The target is a ricin B lectin domain-containing protein from Streptomyces.

Target sequence: MYSPSKAWRVLTVLGLASAAVVPFTAAQASPAVDRRQDNESRIVMYPVNGKCLDVKDVSQADGAPIIQYTCGNGANQRFVVTVLGGNEVEIRTFAGKCLDVKDRSQADGTPIIQYTCGGAYNQRFKIVSVAGGGYEIQTFANKCLDVMDRSYADGAPIIQNACKPEGNQQFAFEPV

Starting minibinder: MKEFLEKLDEKVDEIYNEMATPIIEILDKNKDITEEEREFLEEILSVLGFIKINLKKIIREEIEKL

Co-folded model of the target and the binder:
């Protein structure tokens, strides 16, 4: 069983953590990193998987799935994270649409998609710090964004699932 | 500056992917690895992921001071 705390301990032992001790600051807890005009980020599975959230097939359509994919420079891996208040955010895709818990479902396994922004609660997420410097992205149902089946494969769907202290539910925000 | 930072980010990604891809392929495709072997490979990936993210952060912070 992998634990994020193991990764943190290993890096501390190797001394690498000291060089990076200026941690992700309040700017990372506030996803509008530079509070400015171009607040795009890649959302990276962190620290274990290292892949990026990706709008499947570069689609601009409502209902397009959010998947994991090898990180690259494509616009479909760039998201604008807007703080709505406290740790609550809206996450917009390159198509100007919002990450959305499909059909406002509260069930485990529900896909995360892009959809026309409407301000509804299923398009609002909470960014919650976890040990090791990563974040959970929690849904309105108090569940977590999750890489289906703990997959390491390109194309694996992003779903909501019960929150667990596992690496397939942990993310970092990389400004671009 | 922006283009320079993007190029550096790309190079860090390339190095990370080069190191991580073989390990990920083992984790995804090899059903015969032991739990201990899986934990070891995942620990390596965790170190690589930490280095990738924090290296990009440090580089960006230092360049923005110039």
């Amino acid at each position: 069983m992998y634990s994020p705390s193991k990764a943190w301990r290993v890096l501390t032992v190797l001394g690498l953590a000291s060089a990076a001790v200026v941690p992700f600051t309040a700017a990372q807890a506030s996803p509008a990193v530079d509070r400015r005009q171009d607040n795009e980020s890649r959302i990276v599975m962190y620290p274990v998987n290292g892949k990026c959230l990706d709008v499947k097939d570069v689609s601009q359509a409502d209902g397009a799935p959010i998947i994991q994919y090898t990180c690259g420079n494509g616009a479909n891996q760039r998201f604008v994270v807007t703080v709505l208040g406290g740790n609550e955010v809206e996450i917009r895709t390159f198509a100007g649409k919002c990450l959305d818990v499909k059909d406002r479902s509260q069930a485990d396994g529900t896909p995360i998609i892009q959809y026309t922004c409407g301000g509804a609660y299923n398009q609002r997420f909470k960014i919650v710090s976890v040990a090791g410097g990563g974040y959970e992205i929690q849904t309105f149902a108090n569940k977590c964004l999750d890489v289906m089946d703990r997959s390491y494969a390109d194309g694996a769907p992003i779903i909501q699932n019960a929150c667990k202290p596992e690496g397939n539910q942990q993310f970092a925000f990389e400004p671009v | 500056m922006k283009e320079f930072l993007e190029k550096l980010d790309e190079k860090v990604d390339e190095i990370y992917n080069e190191m991580a891809t073989p390990i990920i392929e083992i984790l995804d495709k090899n059903k015969d690895i032991t739990e201990e072997e899986r934990e070891f490979l995942e620990e390596i990936l965790s170190v690589l992921g930490f280095i990738k993210i924090n290296l990009k952060k440090i580089i960006r912070e230092e360049i923005e001071k110039l």

All structures and contacts here are computed, and every verdict on binding is a prediction from a modeled interface rather than a measurement.

The first trial is Y16Q+E39H+F50R. On the binder's first helix, Y16 hydrogen-bonds to the backbone of target N49 and rests against G50. On the second helix, F50 touches target L11, while E39 has no regular partner. The variant is predicted to bind worse than the starting design, which remains the baseline. It cannot be placed reliably on the target. Trading two aromatic rings for polar side chains may cost too much nonpolar contact.

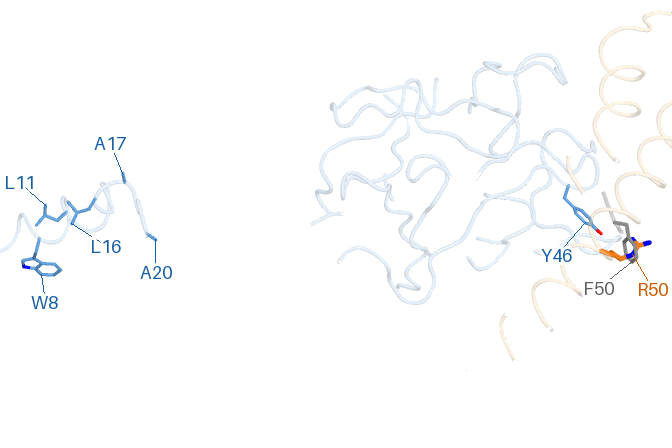
Binder mutation F50R near target L11, L16 and Y46, with the old side chain in gray, the new one in orange and target residues in blue. Here and below, any dashes link polar atoms that lie close in one sampled model; the description keeps to bonds found in a majority of the models.

Next comes L27P+E43D+K56L. Binder L27 leans on target Y152, E43 makes no lasting contact, and K56 forms a salt bridge with target E174 while sitting near the positive R42. The set is predicted to be harmful, and no dependable binding mode emerges. Proline tends to break helices and leucine cannot form a salt bridge, so either could be responsible.

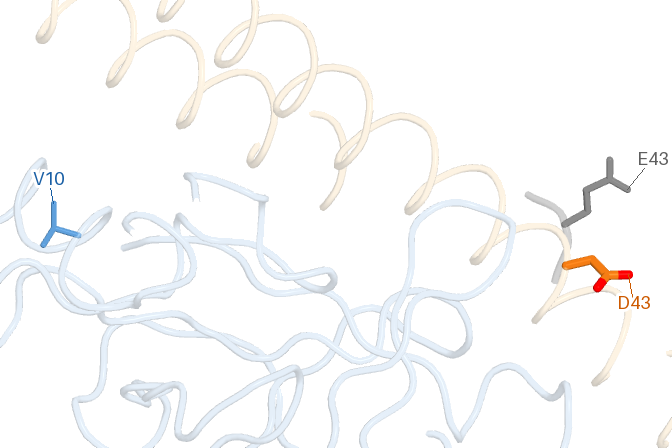
E43D beside target V10.

E42L+E43R+K52I alters the second helix, where E42 hydrogen-bonds to target Y152, K52 hydrogen-bonds to the backbone of target G50, and E43 is unpartnered. This variant ranks lower, and its position on the target is uncertain. Neither leucine nor isoleucine has a side chain that can make those bonds, a plausible cost.

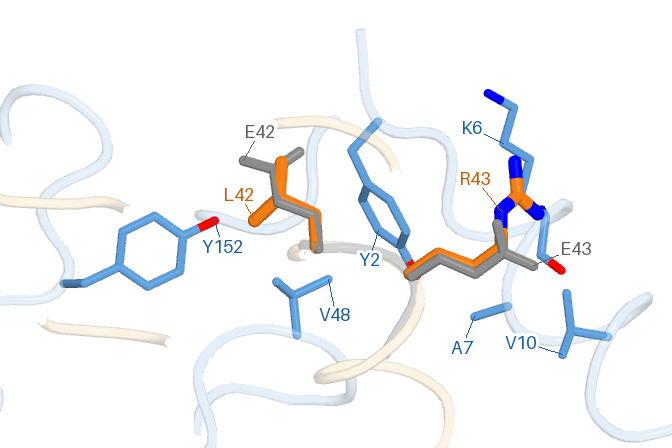
E43R and E42L near target V10, V48 and Y152, with the variant laid onto the earlier design's pose.

E10Q+K56L pairs a change at binder E10, which touches and hydrogen-bonds to target N73, with the removal of the lysine facing target E174. It is predicted to bind worse, with no trustworthy placement. Glutamine can still hydrogen-bond, which makes the lost lysine a suspect, but neither mutation is tested alone.

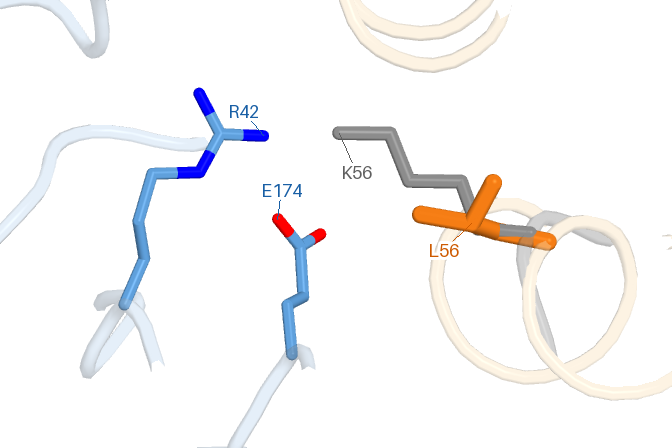
K56L beside target R42 and E174.

In S46M+N54M+K56Y, binder S46 starts against target P47, N54 only grazes target Y46, and K56 again gives up its charge beside E174. The combination ranks lower and yields no convincing complex. The starting pose may depend on that lysine, although every replacement so far has come with other mutations.

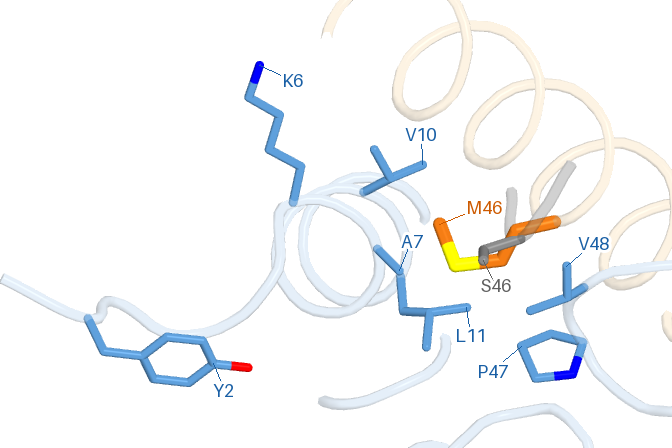
S46M near target V10, P47 and V48.

I24M+F50I+I53H changes three nonpolar binder residues. I24 touches target Y152, F50 touches L11, and I53 lies across V44, Y46, A172 and E174. The result is predicted to bind far better and becomes the baseline.

The binder settles into a shifted pose. M24 reaches target N49 and K51 as well as Y152, I50 sits on Y46 and P47, and H53 lies against Y46. Binder N17 now touches target T70 and hydrogen-bonds to the backbone of C71. K56 loses its salt bridge, so that pairing is dispensable in this pose. A flexible methionine and a smaller residue at 50 may let the helices fit the target's loops more closely, but the credit belongs to the three mutations together.

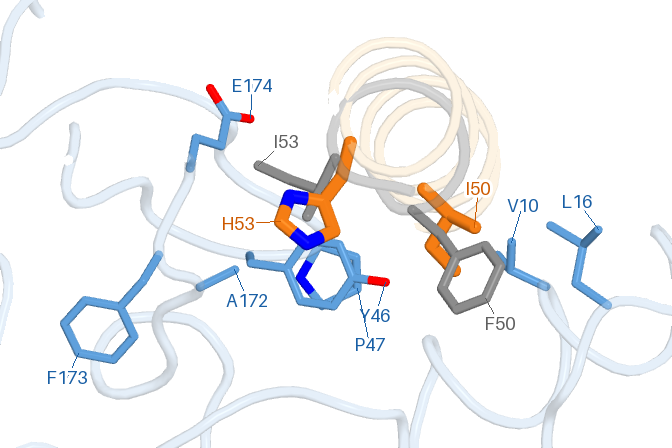
F50I and I53H near target Y46, P47, A172 and E174.

L27I+E42S changes two binder residues that meet target Y152. L27 rests on it, while E42 hydrogen-bonds to it and also touches target V48. The pair is predicted to be harmful. I27 keeps its contact, but S42 only brushes V48 and Y152, probably because serine is too short. The pose moves, and binder L45 loses V48 while N17 loses its bond to C71.

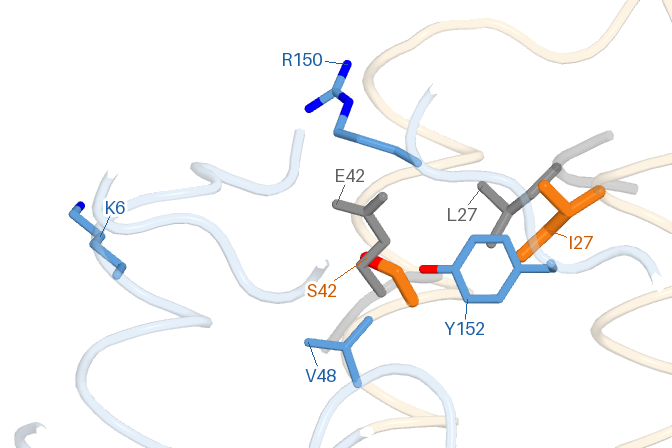
E42S and L27I near target V48, R150 and Y152.

With Y16K+E42Y+V47M, the binder residues replaced are Y16, lying on target G50, E42, meeting V48 and Y152, and V47, which has no steady partner in this pose. The variant ranks far lower and cannot be positioned with confidence. Glycine leaves backbone exposed that a flat ring can cover better than lysine, and a tyrosine at 42 may be too bulky. Both explanations remain guesses.

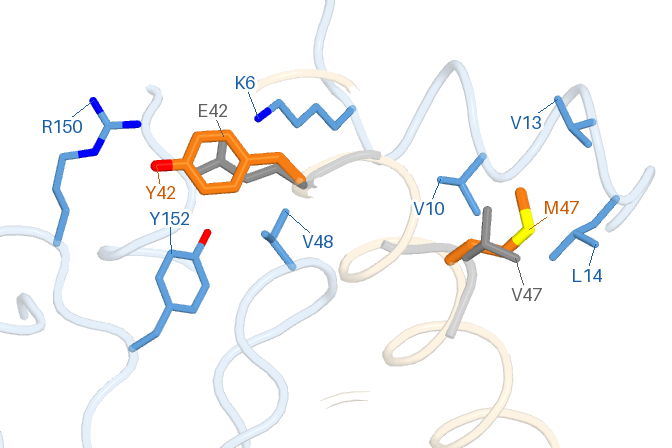
E42Y and V47M near target V10, V48 and Y152, with the variant laid onto the earlier design's pose.

L45V is a single mutation on the second helix, at a leucine nestled against target V48 and Y152. It is predicted to bind worse. The valine touches target N49 instead, the pose shifts, and binder E42 loses both its V48 contact and its hydrogen bond to Y152. Leucine's reach and shape appear to hold this patch together.

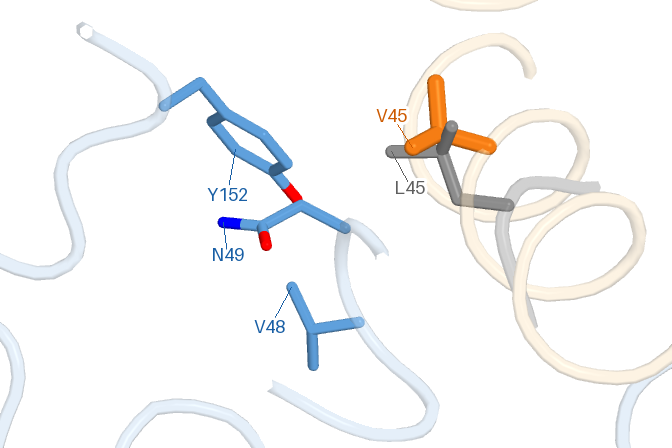
L45V among target V48, N49 and Y152.

The next trial is E39Q+S46E+K52Y. Binder E39 is unpartnered and S46 touches target P47 and V48. K52, near target R42, hydrogen-bonds to the G50 backbone and forms a salt bridge with E174. This set ranks lower. Q39 stays free, E46 keeps the serine's contacts, and Y52 hydrogen-bonds to R42 in place of the lysine's interactions. Binder N17 also loses its bond to C71. The new hydrogen bond may be too little compensation for these losses.

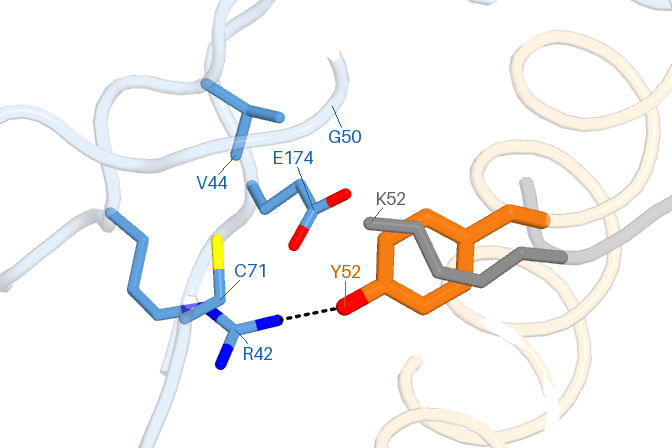
K52Y near target R42, G50 and E174.

S46K+L55I replaces the same binder serine beside target P47 and V48, along with a leucine that has no consistent target contact. It is predicted to be helpful and is carried forward as the baseline. K46 touches the same target residues, I55 remains without a partner, and K52 loses its bond to G50 as the pose adjusts. Lysine's long carbon chain might cover P47 and V48 better, but the contacts do not clearly explain the gain, and L55I may contribute.

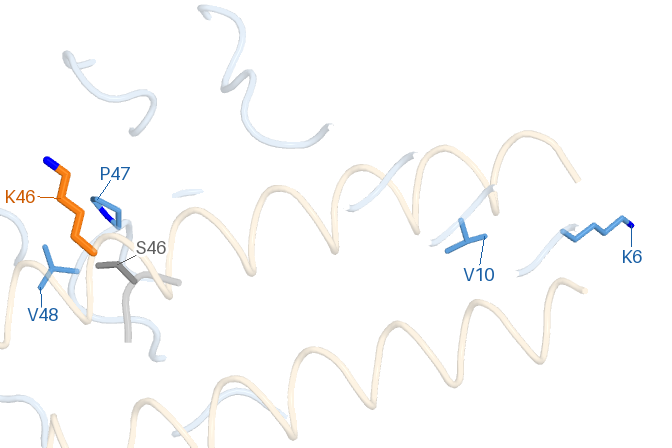
S46K near target P47 and V48.

In L5K+L45I+K46L, binder L5 has no regular partner, L45 sits on target V48 and Y152, and K46 lies along P47 and V48. The variant is predicted to bind far worse. K5 just grazes target V176, L46 touches V10 and P47, and I45 moves to N49. Binder E42 loses V48, and the salt bridge to target E174 passes from K52 to K56. Isoleucine behaves much as valine did, suggesting that branching next to the backbone suits position 45 poorly, though the other mutations may add to the damage.

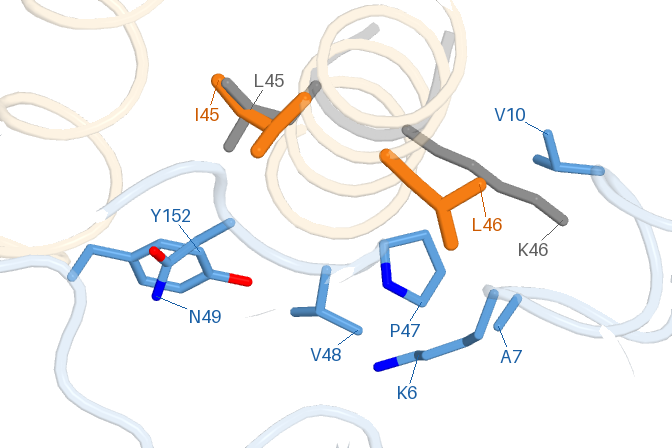
K46L and L45I near target P47, V48, N49 and Y152, with the old binder laid onto the new pose.

M24I+I50D restores the original isoleucine at binder position 24, where methionine spans target N49, K51 and Y152, and puts an acid where I50 meets Y46 and P47. It ranks far lower, with no reliable placement. Pressing a charge against a tyrosine ring and a proline is probably costly, and methionine's reach is lost at the same time.

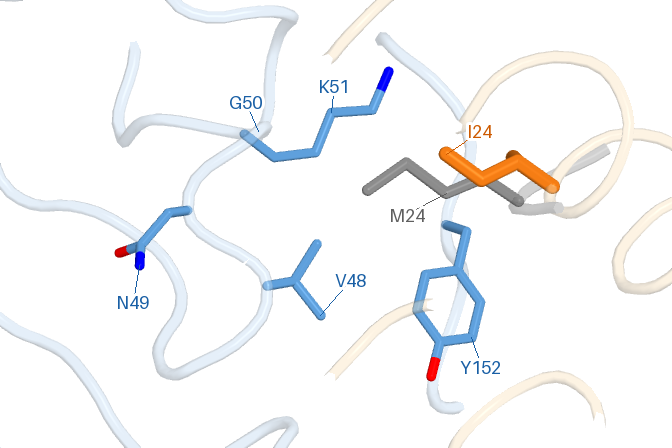
M24I near target N49, K51 and Y152.

D28E adds one carbon to a first-helix side chain that touches target Y152 and A153. The mutation is predicted to be helpful and joins the baseline. With some movement of the pose, E28 touches target S151 and A153 and hydrogen-bonds to S151 and the backbone of Y152. The charge is unchanged, so the extra length probably lets the carboxylate reach these partners in the loop.

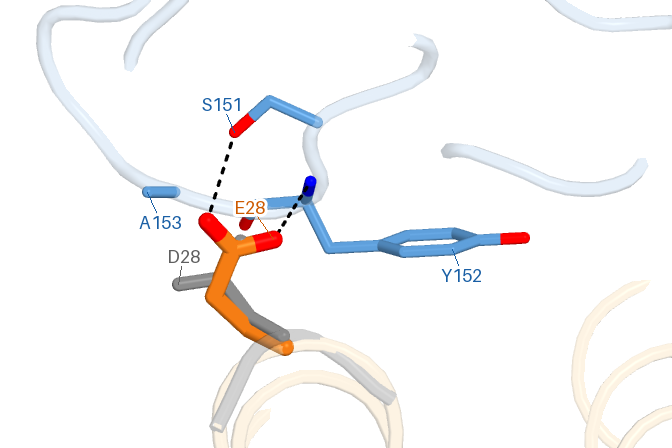
D28E beside target S151, Y152 and A153.

K2Y+E42Q combines a change at binder K2, which has no stable target contact, with an amide in place of the acid that touches target V48 and hydrogen-bonds to Y152. The pair is predicted to bind worse. The pose shifts, but Q42 retains both interactions and the new tyrosine finds no partner, so the contacts leave the result unexplained. A neutral amide may simply accept the hydrogen bond less strongly.

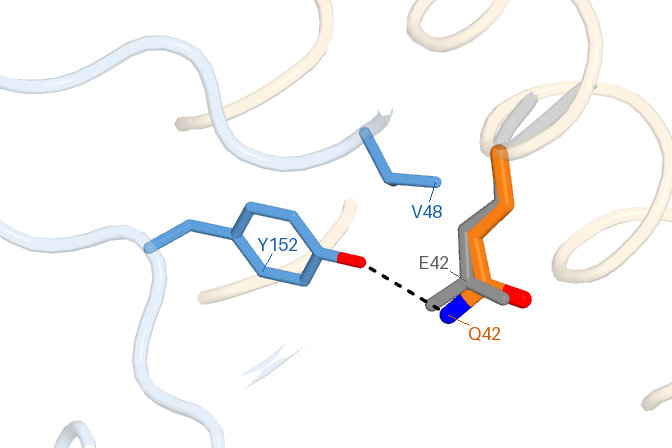
E42Q beside target V48 and Y152, with the old binder laid onto the new pose.

E6R+I50W+E64V changes two binder glutamates without steady partners, plus the isoleucine on target Y46 and P47. It ranks lower. R6 and V64 stay unengaged, while W50, despite its size, hardly meets Y46 or P47. A compact aliphatic side chain seems to fit here better than a large ring, though the other two mutations could also matter.

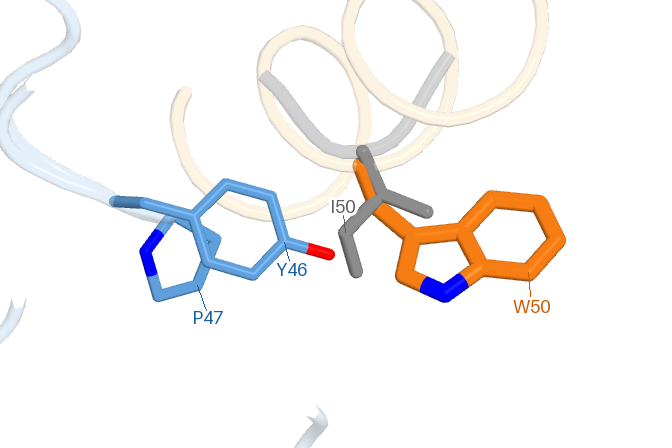
I50W beside target Y46 and P47.

L45E puts a charge in place of the binder leucine lying on target V48 and Y152. It is predicted to be very harmful. E45 turns to target N49, touching it and hydrogen-bonding to its backbone. In the shifted pose, binder E42 loses V48 and Y152, and K52 loses its salt bridge with E174. As with valine and isoleucine, leaving the V48 and Y152 patch seems to unsettle the surrounding interface.

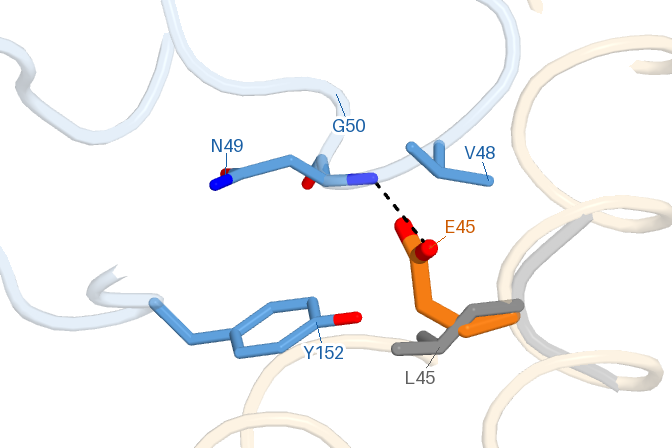
L45E near target V48, N49 and Y152, with the old binder laid onto the new pose.

The best design overall carries I24M+D28E+S46K+F50I+I53H+L55I. It is predicted to bind far better than the start, and its interface is modeled with confidence.

Final sequence: MKEFLEKLDEKVDEIYNEMATPIMEILEKNKDITEEEREFLEEILKVLGIIKHNIKKIIREEIEKL

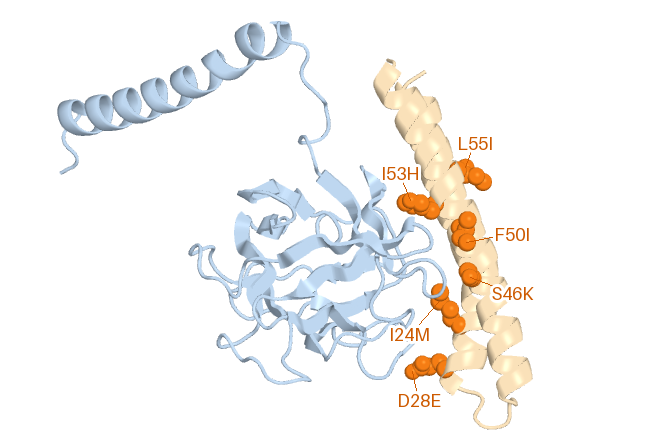
The whole final complex, with the target in pale blue, the binder in pale orange and side chains that differ from the start as orange spheres.

The predictions favor a binder that grips the target's loops from Y46 to K51 and from S151 to A153. The clearest preferences, each backed by single mutations, are leucine at binder position 45, against target V48 and Y152, and glutamate rather than aspartate at 28, reaching S151. Combined mutations point to a flexible methionine at 24, glutamate at 42 bonded to Y152, a compact nonpolar residue at 50 on Y46 and P47, and histidine at 53 on Y46. Lysine at 46 and leucine at 27 complete this patch.

Around it, the favored design keeps binder Y16 on target G50, E10 bonded to N73 and N17 bonded to the C71 backbone. Salt bridges join binder D13 to target R42 and binder K52 to target E174, with K56 alongside, though none of these is tested in isolation.

The predictions argue most directly against valine or glutamate at binder position 45 and, less directly, against isoleucine there, a charge or large ring at 50, and replacing the glutamate at 42. A new hydrogen bond is not expected to help when it comes at the cost of the nonpolar fit around target V48 and Y152.